# Side-chain swaps in a minibinder against 2-iminobutanoate/2-iminopropanoate deaminase

The target is 2-iminobutanoate/2-iminopropanoate deaminase from Pleosporineae.

Target sequence: MSRKTVYTKDAPTAPLNASQAVVCNGMVHCSGNLALEETMQIVAGGIQAETRRVLENLSTILKAAGSSLASVIKLNIFIISMDDFKAMNDVYNEFFSKFDQKPCRTCVPVPQLAFGAKVEMDCVAILDPPSAKL

Starting binder sequence: MSDLDDQEKDAIKAVINFAKRNFPSEDDRKEFVEMFVELLEILKKSGDEENEERVRQQHRQMLKLVKKNGGNVKLFLDFFKYLVQ

This is the structural model for those sequences.
């Protein structure tokens, strides 16, 4: 029994050739997430609005998998322009500064993202204990 | 038609919502959604060259219907690329 596909209707659908996340060996592997609304459009408001929605979407998927943002061990950030790094990072810190254990992180610029998005993130997390309160 | 998983159902919902917003003709809305459902069956087969051509043909037919109805071509191309390609 090596892996389990994660699905929740409360986060944007993944591409048809991918899953929102996969659980394997006590680890949650999340696909890249964009700041998509249910209309399949990127949220308005620029890099900070997109960063917030991406992290909210990841949190939702992690919860469906039995994990949480607190349990993220690695996070990859793909950003269109490093000019947005400070503004993106301000929102990132709203979500992560309260955790004692910070994830590993990579942030790199990319030429283009789907839907003309400004930022995309994926992550790897450990599972929360079964009896843990969230 | 094979059993649809939850992810496929969500993708169909997105296509239905696009069609409602972009197609004044109910017949064209129904046709567009049916084309997408047929595309899902094509995608379940292995990715040989014949199936890739069928996907391209379906994409062209769906795009033609969007244009016929004066729909949002950019949004269609974005979500088709994201969901399917």
């Amino acid at each position: 029994m090596s892996r389990k596909t994660v699905y929740t209707k409360d986060a944007p659908t993944a591409p048809l050739n991918a899953s929102q996340a996969v659980v394997c060996n006590g680890m949650v592997h999340c696909s890249g997430n964009l700041a998509l609304e249910e209309t399949m459009q990127i949220v308005a408001g620029g890099i900070q609005a997109e960063t917030r929605r991406v992290l909210e979407n990841l949190s939702t998927i992690l919860k469906a998998a039995g994990s949480s943002l607190a349990s993220v061990i690695k996070l990859n950030i793909f950003i269109i322009s490093m000019d947005d790094f400070k503004a993106m990072n301000d929102v990132y810190n709203e979500f992560f500064s309260k955790f004692d254990q910070k994830p590993c992180r990579t942030c790199v610029p990319v030429p283009q993202l789907a839907f003309g998005a400004k930022v995309e993130m994926d992550c790897v997390a450990i599972l929360d204990p079964p009896s843990a309160k969230l | 038609m094979s059993d649809l998983d939850d992810q496929e159902k969500d993708a169909i919902k997105a296509v239905i919502n696009f069609a409602k917003r972009n197609f004044p003709s109910e017949d064209d809305r129904k046709e567009f959604v049916e084309m997408f459902v047929e595309l899902l069956e094509i995608l379940k087969k292995s990715g040989d060259e014949e199936n890739e051509e069928r996907v391209r043909q379906q994409h062209r037919q769906m795009l033609k219907l969007v244009k016929k109805n004066g729909g949002n071509v950019k949004l269609f191309l974005d979500f088709f690329k994201y969901l399917v390609q």

All structures and binding effects described here are computed in silico rather than measured.

(1) The swap D6P replaces Asp6, in helix 1 of the binder, which rests against target Tyr7. With the starting design as the template, D6P is predicted to be binding-neutral. Pro6 meets the same ring, suggesting that this contact does not depend on a carboxylate. The template is unchanged.

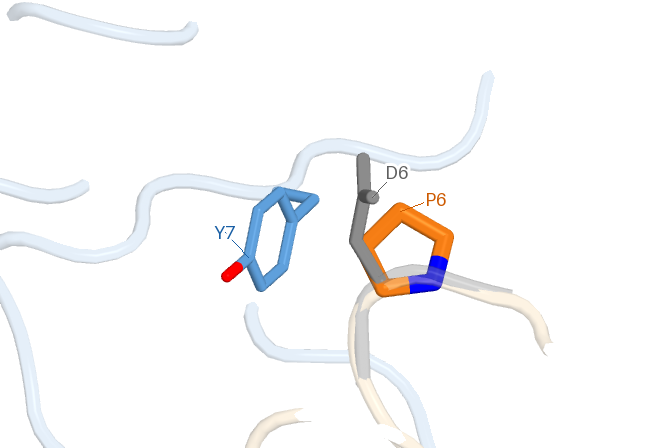
D6P beside target Tyr7, with the old side chain in gray, the new one in orange and target residues in blue. Here and below, any dashes link polar atoms that lie close in one sampled model; the text counts only contacts that most of the models share.

(2) L83Y alters helix 4, where binder Leu83 touches target Met40 and forms a backbone-to-backbone hydrogen bond with target Leu16. If L83Y is engineered into the binder, the target is expected to find it an essentially unchanged partner. Tyr83 keeps both interactions, hydrogen-bonds to the backbone of target Thr13 and reaches target Ala14, Pro15 and Phe115. However, binder Tyr82 loses target Leu36 and Met40, and binder Phe79 loses target Phe115. The larger ring may mostly redistribute the packing, and it is not adopted.

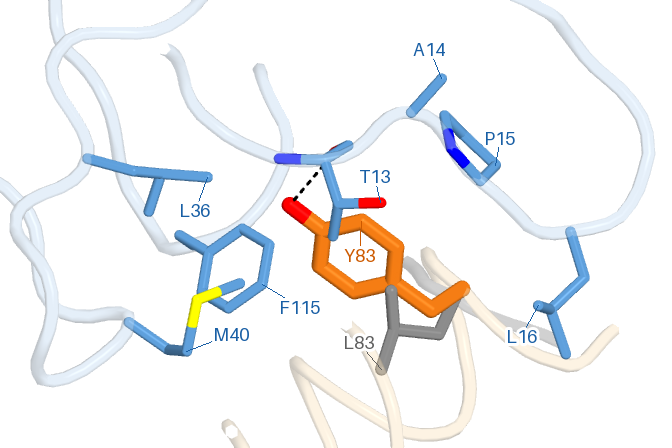
L83Y with target Thr13 to Leu16, Leu36, Met40 and Phe115.

(3) F36H replaces binder Phe36, a helix 2 residue that only grazes target Leu16. According to the prediction, F36H makes the binder worse at holding the target. The variant cannot be placed reliably, so its contacts are unknown. Phenylalanine may support the binder's helical bundle in a way that the smaller, more polar histidine cannot. Phe36 stays.

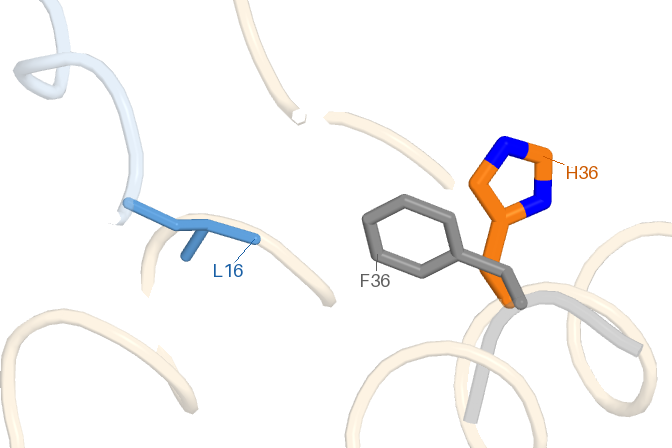
F36H near target Leu16.

(4) Y82F+L83I changes adjacent residues in helix 4. Binder Tyr82 lies against target Pro15, Leu36, Met40 and Phe115, while binder Leu83 contacts target Met40 and the Leu16 backbone. The variant is computed to perform on par with the template. Phe82 retains all of the tyrosine's partners except Met40, and Ile83 exchanges Met40 for packing against Leu16 while keeping the backbone bond. The tyrosine hydroxyl and the exact shape of residue 83 both appear dispensable here. Neither swap is kept.

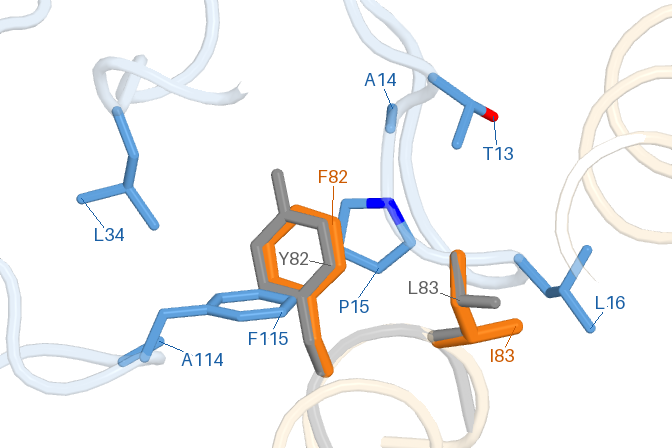
Y82F+L83I with target Thr13 to Leu16, Leu34, Ala114 and Phe115.

(5) A11V+L83F involves binder Ala11, which brushes target Leu16 from helix 1, and binder Leu83, with its Met40 contact and Leu16 backbone bond on the target. Owing to these swaps, the modelled complex strengthens. Val11 now sits firmly against target Leu16. Phe83 keeps the backbone bond and spreads over target Thr13, Ala14, Pro15, Leu36, Met40 and Phe115. Both swaps plausibly bury more nonpolar surface. The similar ring in variant 2 brought no predicted gain, which hints at a role for valine, but neither swap is tested alone. This variant becomes the template.

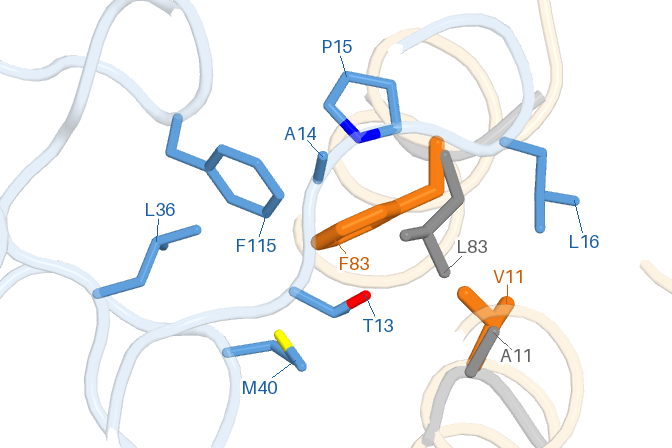
A11V+L83F with target Thr13 to Leu16, Leu36, Met40 and Phe115.

(6) D6S+L75R+F79Q+Y82F changes binder Asp6, next to target Tyr7, and three positions in helix 4. There Leu75 touches target Met40, Gln41 and Phe115, Phe79 touches target Met40, and Tyr82 touches target Pro15, Leu34, Ala114 and Phe115. The combination is a large predicted loss for binding, and no dependable bound arrangement emerges. Changes at position 6 and Y82F were tolerated earlier, so suspicion falls on Arg75 and Gln79, which put polar groups where hydrophobic side chains covered target Met40. The template stands.

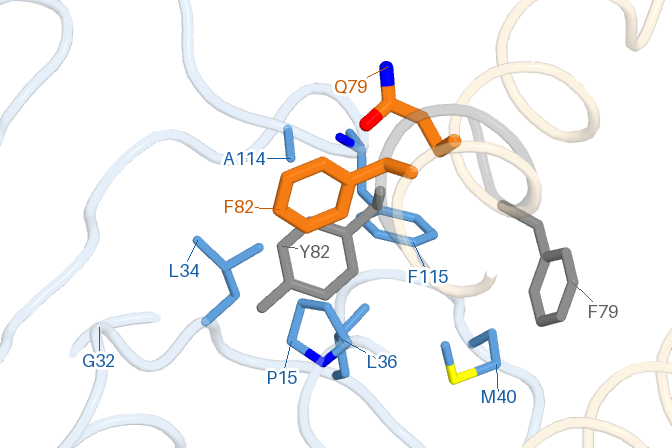
Y82F and F79Q with target Pro15, Leu34, Leu36, Met40, Ala114 and Phe115.

(7) D6K+D10L+D78L+Y82I removes three binder aspartates and a tyrosine. Asp6 touches target Tyr7, Asp10 hydrogen-bonds to that residue and touches target Thr13, Asp78 meets target Phe115, and Tyr82 spans target Pro15, Leu34, Ala114 and Phe115. With these swaps, the target is expected to find the binder a looser partner. Lys6 and Leu78 keep the old contacts. Leu10 lies along target Tyr7, Thr8 and Lys9 but cannot make the hydrogen bond, and Ile82 no longer reaches target Pro15 or Leu34. Either deficit could contribute, as could the shift in charge. The variant is set aside.

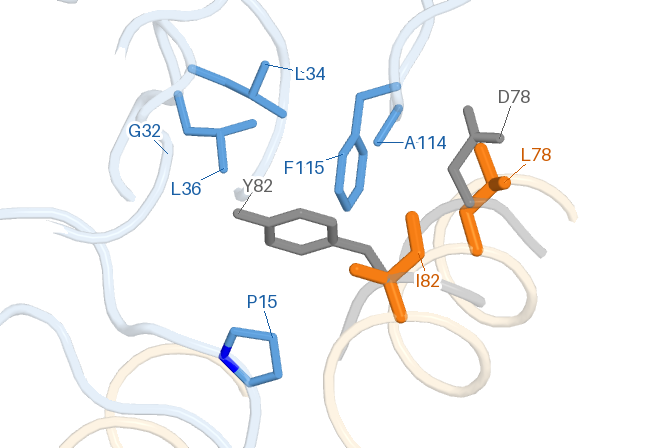
Y82I and D78L with target Pro15, Leu34, Leu36, Ala114 and Phe115.

(8) R21K+D78Y replaces binder Arg21, which lies against target Thr39 and hydrogen-bonds to its backbone, and binder Asp78, next to target Phe115. According to the prediction, the pair makes the binder far worse at holding the target. The variant has no trustworthy placement, so contacts cannot explain the result. A bulky tyrosine may crowd the target loop bearing Phe115, although its effect cannot be separated from that of the lysine. Both swaps are dropped.

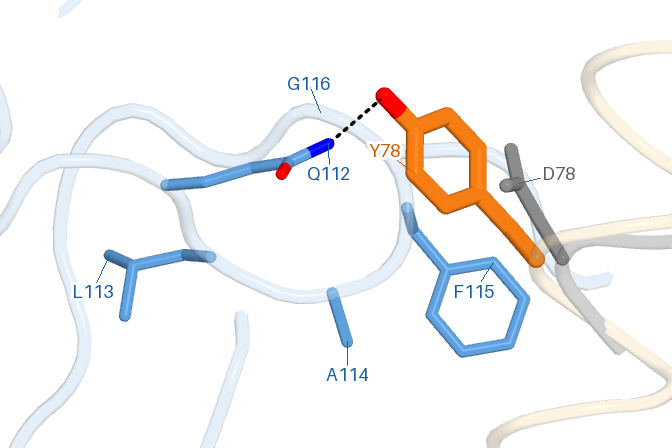
D78Y beside the target loop from Gln112 to Gly116.

(9) A14V changes binder Ala14, in helix 1, whose methyl group meets target Met40. The variant is computed to perform better than the template. Val14 has the same partner, and binder Leu40 comes into contact with target Leu16. As the only swap, A14V accounts for the gain, probably because its extra methyl groups fill space beside the flexible, nonpolar methionine. It joins the template.

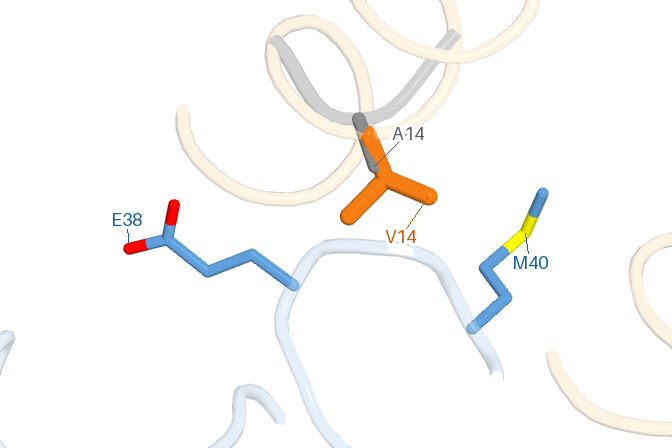
A14V with target Glu38 and Met40.

(10) D10S+R21S shortens two side chains in helix 1. Binder Asp10 hydrogen-bonds to target Tyr7 and touches target Thr13, and binder Arg21 rests on target Thr39. With both swaps, the modelled complex holds about as well as before. Ser10 preserves the hydrogen bond and the Thr13 contact, whereas Ser21 makes no lasting contact. A small polar group thus seems sufficient at position 10, and the arginine seems to contribute little. The template is retained.

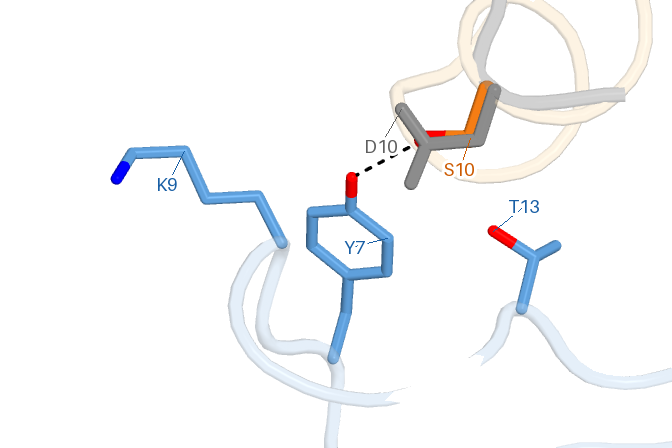
D10S with target Tyr7, Lys9 and Thr13.

(11) Q7F+R21V replaces binder Gln7, which hydrogen-bonds to the backbone of target Ala14, Pro15 and Ala18, and binder Arg21, beside target Thr39. The pair is a large predicted loss for binding. Phe7 lies against target Tyr7, Ala14, Pro15 and Leu16 but offers no hydrogen bonds, and Val21 is out of steady reach of the target. Since variant 10 tolerated losing the arginine, the likelier cause is Phe7, which would cover polar backbone groups without satisfying them. Neither swap is carried forward.

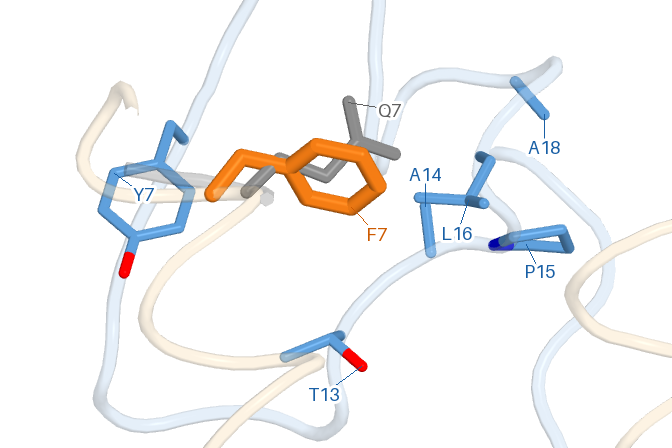
Q7F with target Tyr7, Thr13 to Leu16 and Ala18.

(12) E8V+D78E changes binder Glu8, at the fringe of target Leu16, and binder Asp78, against target Phe115. If both are engineered into the binder, the target is expected to find it much the same partner. Val8 remains marginal and Glu78 keeps the Phe115 contact, while binder Leu40 slips off target Leu16. Position 8 probably lies too far out for valine to help, and the longer acid appears equivalent to the shorter. The template stays as it is.

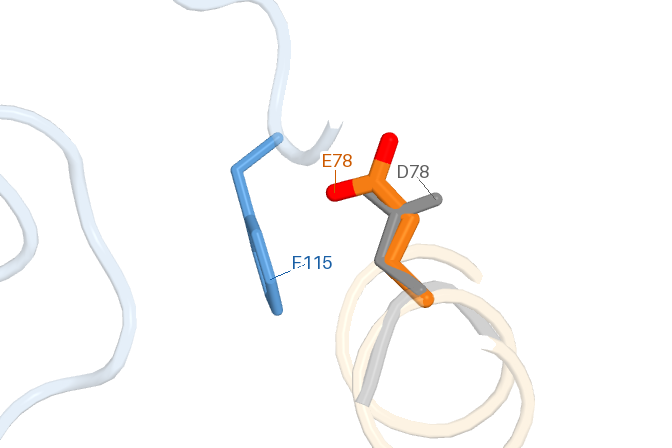
D78E beside target Phe115.

(13) E8W+R21Y+L40V+Y82H spans three helices. Binder Glu8 skims target Leu16, Arg21 meets target Thr39, Leu40 leans on target Leu16 from helix 2, and Tyr82 covers target Pro15, Leu34, Ala114 and Phe115. According to the prediction, these swaps make the binder much worse at holding the target. Trp8 does reach Leu16, but Tyr21 and Val40 make no stable contact, and His82 keeps only Pro15 and Phe115. A smaller, more polar ring at 82 and a shorter side chain at 40 may both weaken hydrophobic packing, though no single swap can be blamed. The variant is discarded.

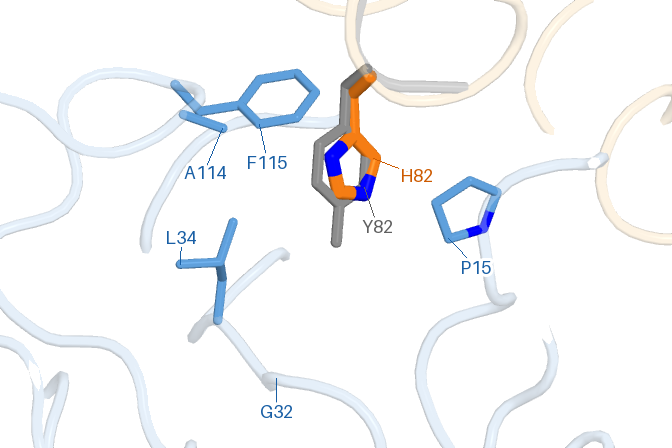
Y82H with target Pro15, Gly32, Leu34, Ala114 and Phe115.

(14) V84E replaces binder Val84, near the end of helix 4 and only lightly in touch with target Leu16. The variant is computed to perform far worse than the template. Glu84 has no persistent target contact. Binder Val11 also loses target Leu16, binder Asp10 loses target Thr13, and binder Phe18 loses target Met40. These changes in helix 1 suggest that a charge beside the hydrophobic surroundings of Leu16 disturbs how the bundle sits on the target. Val84 is kept.

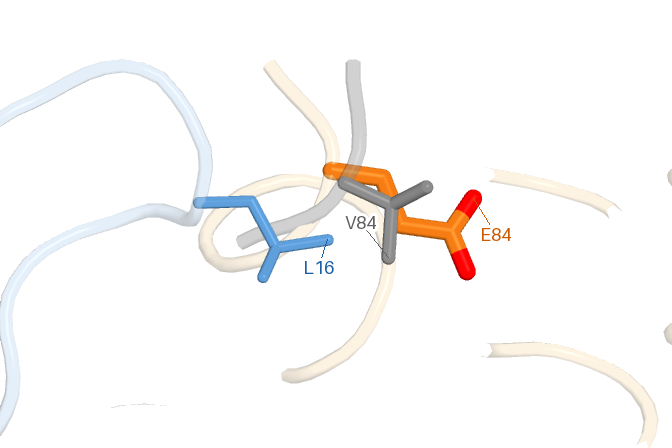
V84E near target Leu16.

(15) L4F+F83L changes binder Leu4, a loop residue with no steady target contact, and binder Phe83, which covers target Thr13, Ala14, Pro15, Leu36 and Phe115 and bonds to the Leu16 backbone. Owing to this pair, the modelled complex strengthens. Phe4 likewise stays clear of the target. Leu83 keeps the backbone bond and touches target Thr13 and Met40, while binder Phe79 regains target Phe115 and binder Tyr82 regains target Met40. The smaller residue may let its neighbours settle closer, but other contacts are lost and an indirect effect of Phe4 cannot be excluded. Both swaps enter the template, restoring the original leucine at 83.

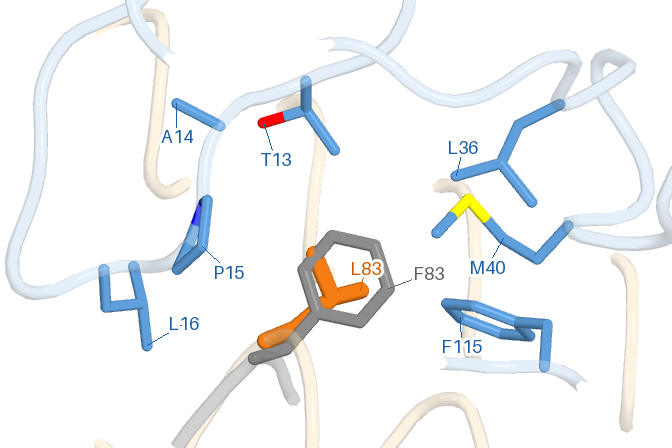
F83L with target Thr13 to Leu16, Leu36, Met40 and Phe115.

(16) D6R+V14L+L75E+D78E alters binder Asp6 at target Tyr7, Val14 at target Met40, Leu75 at target Met40 and Gln41, and Asp78 at target Phe115. The set is a large predicted loss for binding. Arg6, Leu14 and Glu78 keep their partners, but Glu75 leaves Met40 and hardly reaches Gln41. Binder Phe79 also comes away from target Met40 and Phe115. As in variant 6, a charge at 75 is a plausible cause, although the larger Leu14 might also push helix 4 off the methionine. The template is unchanged.

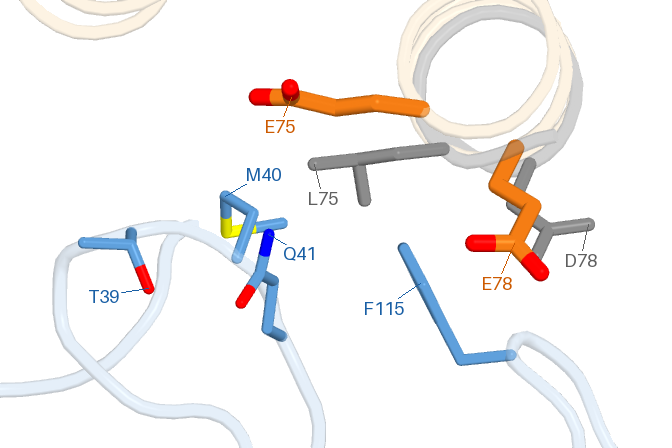
L75E and D78E with target Thr39, Met40, Gln41 and Phe115.

(17) Q7N+F79M replaces binder Gln7, hydrogen-bonded to the backbone of target Ala14, Pro15 and Ala18, and binder Phe79, against target Met40 and Phe115. With these swaps, the target is expected to find the binder neither a tighter nor a looser partner. Asn7 still bonds to Ala14 and Pro15 and trades Ala18 for target Thr13, while Met79 keeps both of the ring's partners. Preserving an amide at 7 and a hydrophobic group at 79 appears sufficient. The variant is not adopted.

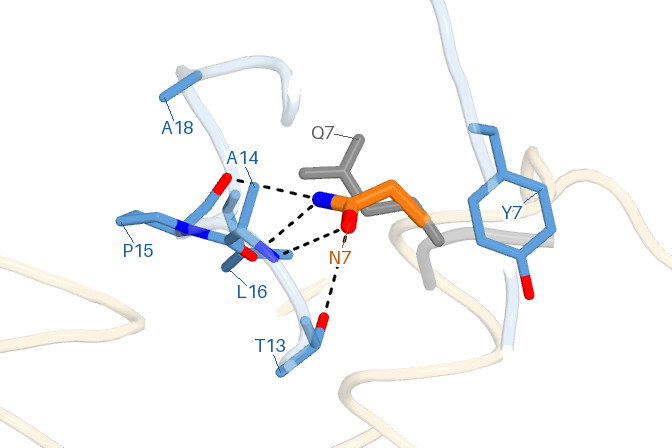
Q7N with target Tyr7, Thr13 to Leu16 and Ala18.

(18) N17I+R21N+D78E+F79M changes helices 1 and 4. Binder Asn17 has no regular target contact, Arg21 touches target Thr39, Asp78 touches target Phe115, and Phe79 touches target Met40 and Phe115. According to the prediction, the combination makes the binder better at holding the target. Ile17 makes new contacts with target Glu38 and Thr39, while Asn21 only skims Thr39. Glu78 stays on Phe115, Met79 keeps Met40 alone, and binder Leu75 extends to Phe115. D78E and F79M each appeared in neutral variants, so nonpolar packing by Ile17 is the most plausible source of the gain, though it is not isolated. All four swaps are kept.

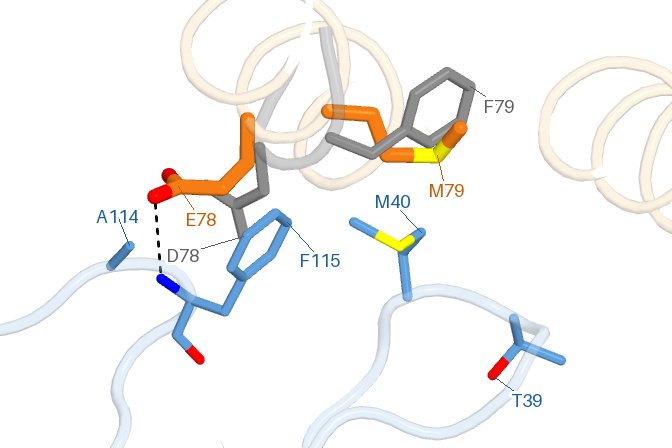
F79M and D78E with target Thr39, Met40, Ala114 and Phe115.

Variant 18 is the best design overall, with a confidently modelled interface and far better predicted binding than the start. It carries L4F+A11V+A14V+N17I+R21N+D78E+F79M.

Final binder sequence: MSDFDDQEKDVIKVVIIFAKNNFPSEDDRKEFVEMFVELLEILKKSGDEENEERVRQQHRQMLKLVKKNGGNVKLFLEMFKYLVQ

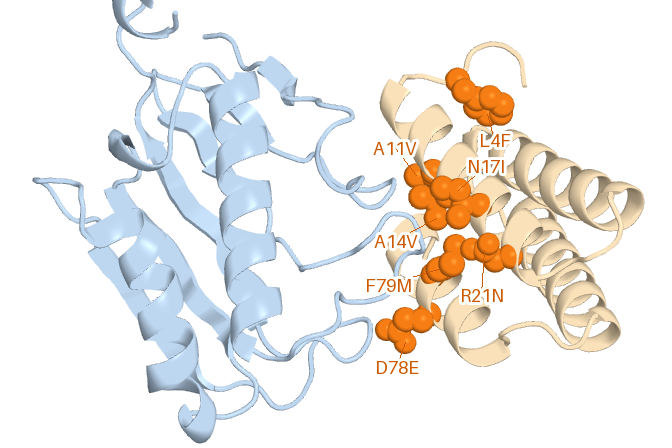
The final complex, with the target in pale blue, the binder in pale orange and side chains that differ from the start as orange spheres.

The predictions favor a binder that lays two helices against the target's loops, with hydrophobic cover for target Pro15, Leu16, Met40 and Phe115. On helix 1, they favor compact, branched side chains: Val11 at target Leu16, Val14 at target Met40 and Ile17 at target Glu38 and Thr39. Of these, only Val14 is shown to help on its own. On helix 4, they favor leucine at 75, methionine or phenylalanine at 79, and tyrosine or phenylalanine at 82. Leucine suffices at 83, where the backbone bonds to target Leu16 and a larger ring brings no clear advantage.

The favored polar contacts are an amide at binder position 7 for the backbone around target Pro15, and aspartate or serine at 10 for target Tyr7. Either acid serves at 78, while positions 6 and 21 tolerate some variation. The predictions disfavor charge at 84 and histidine at 36, even though both positions lie at the margin of the interface. Less certainly, because these swaps come in combinations, they also argue against charge at 75, glutamine at 79, aromatic rings at 7 or 78, leucine at 10, and isoleucine or histidine at 82.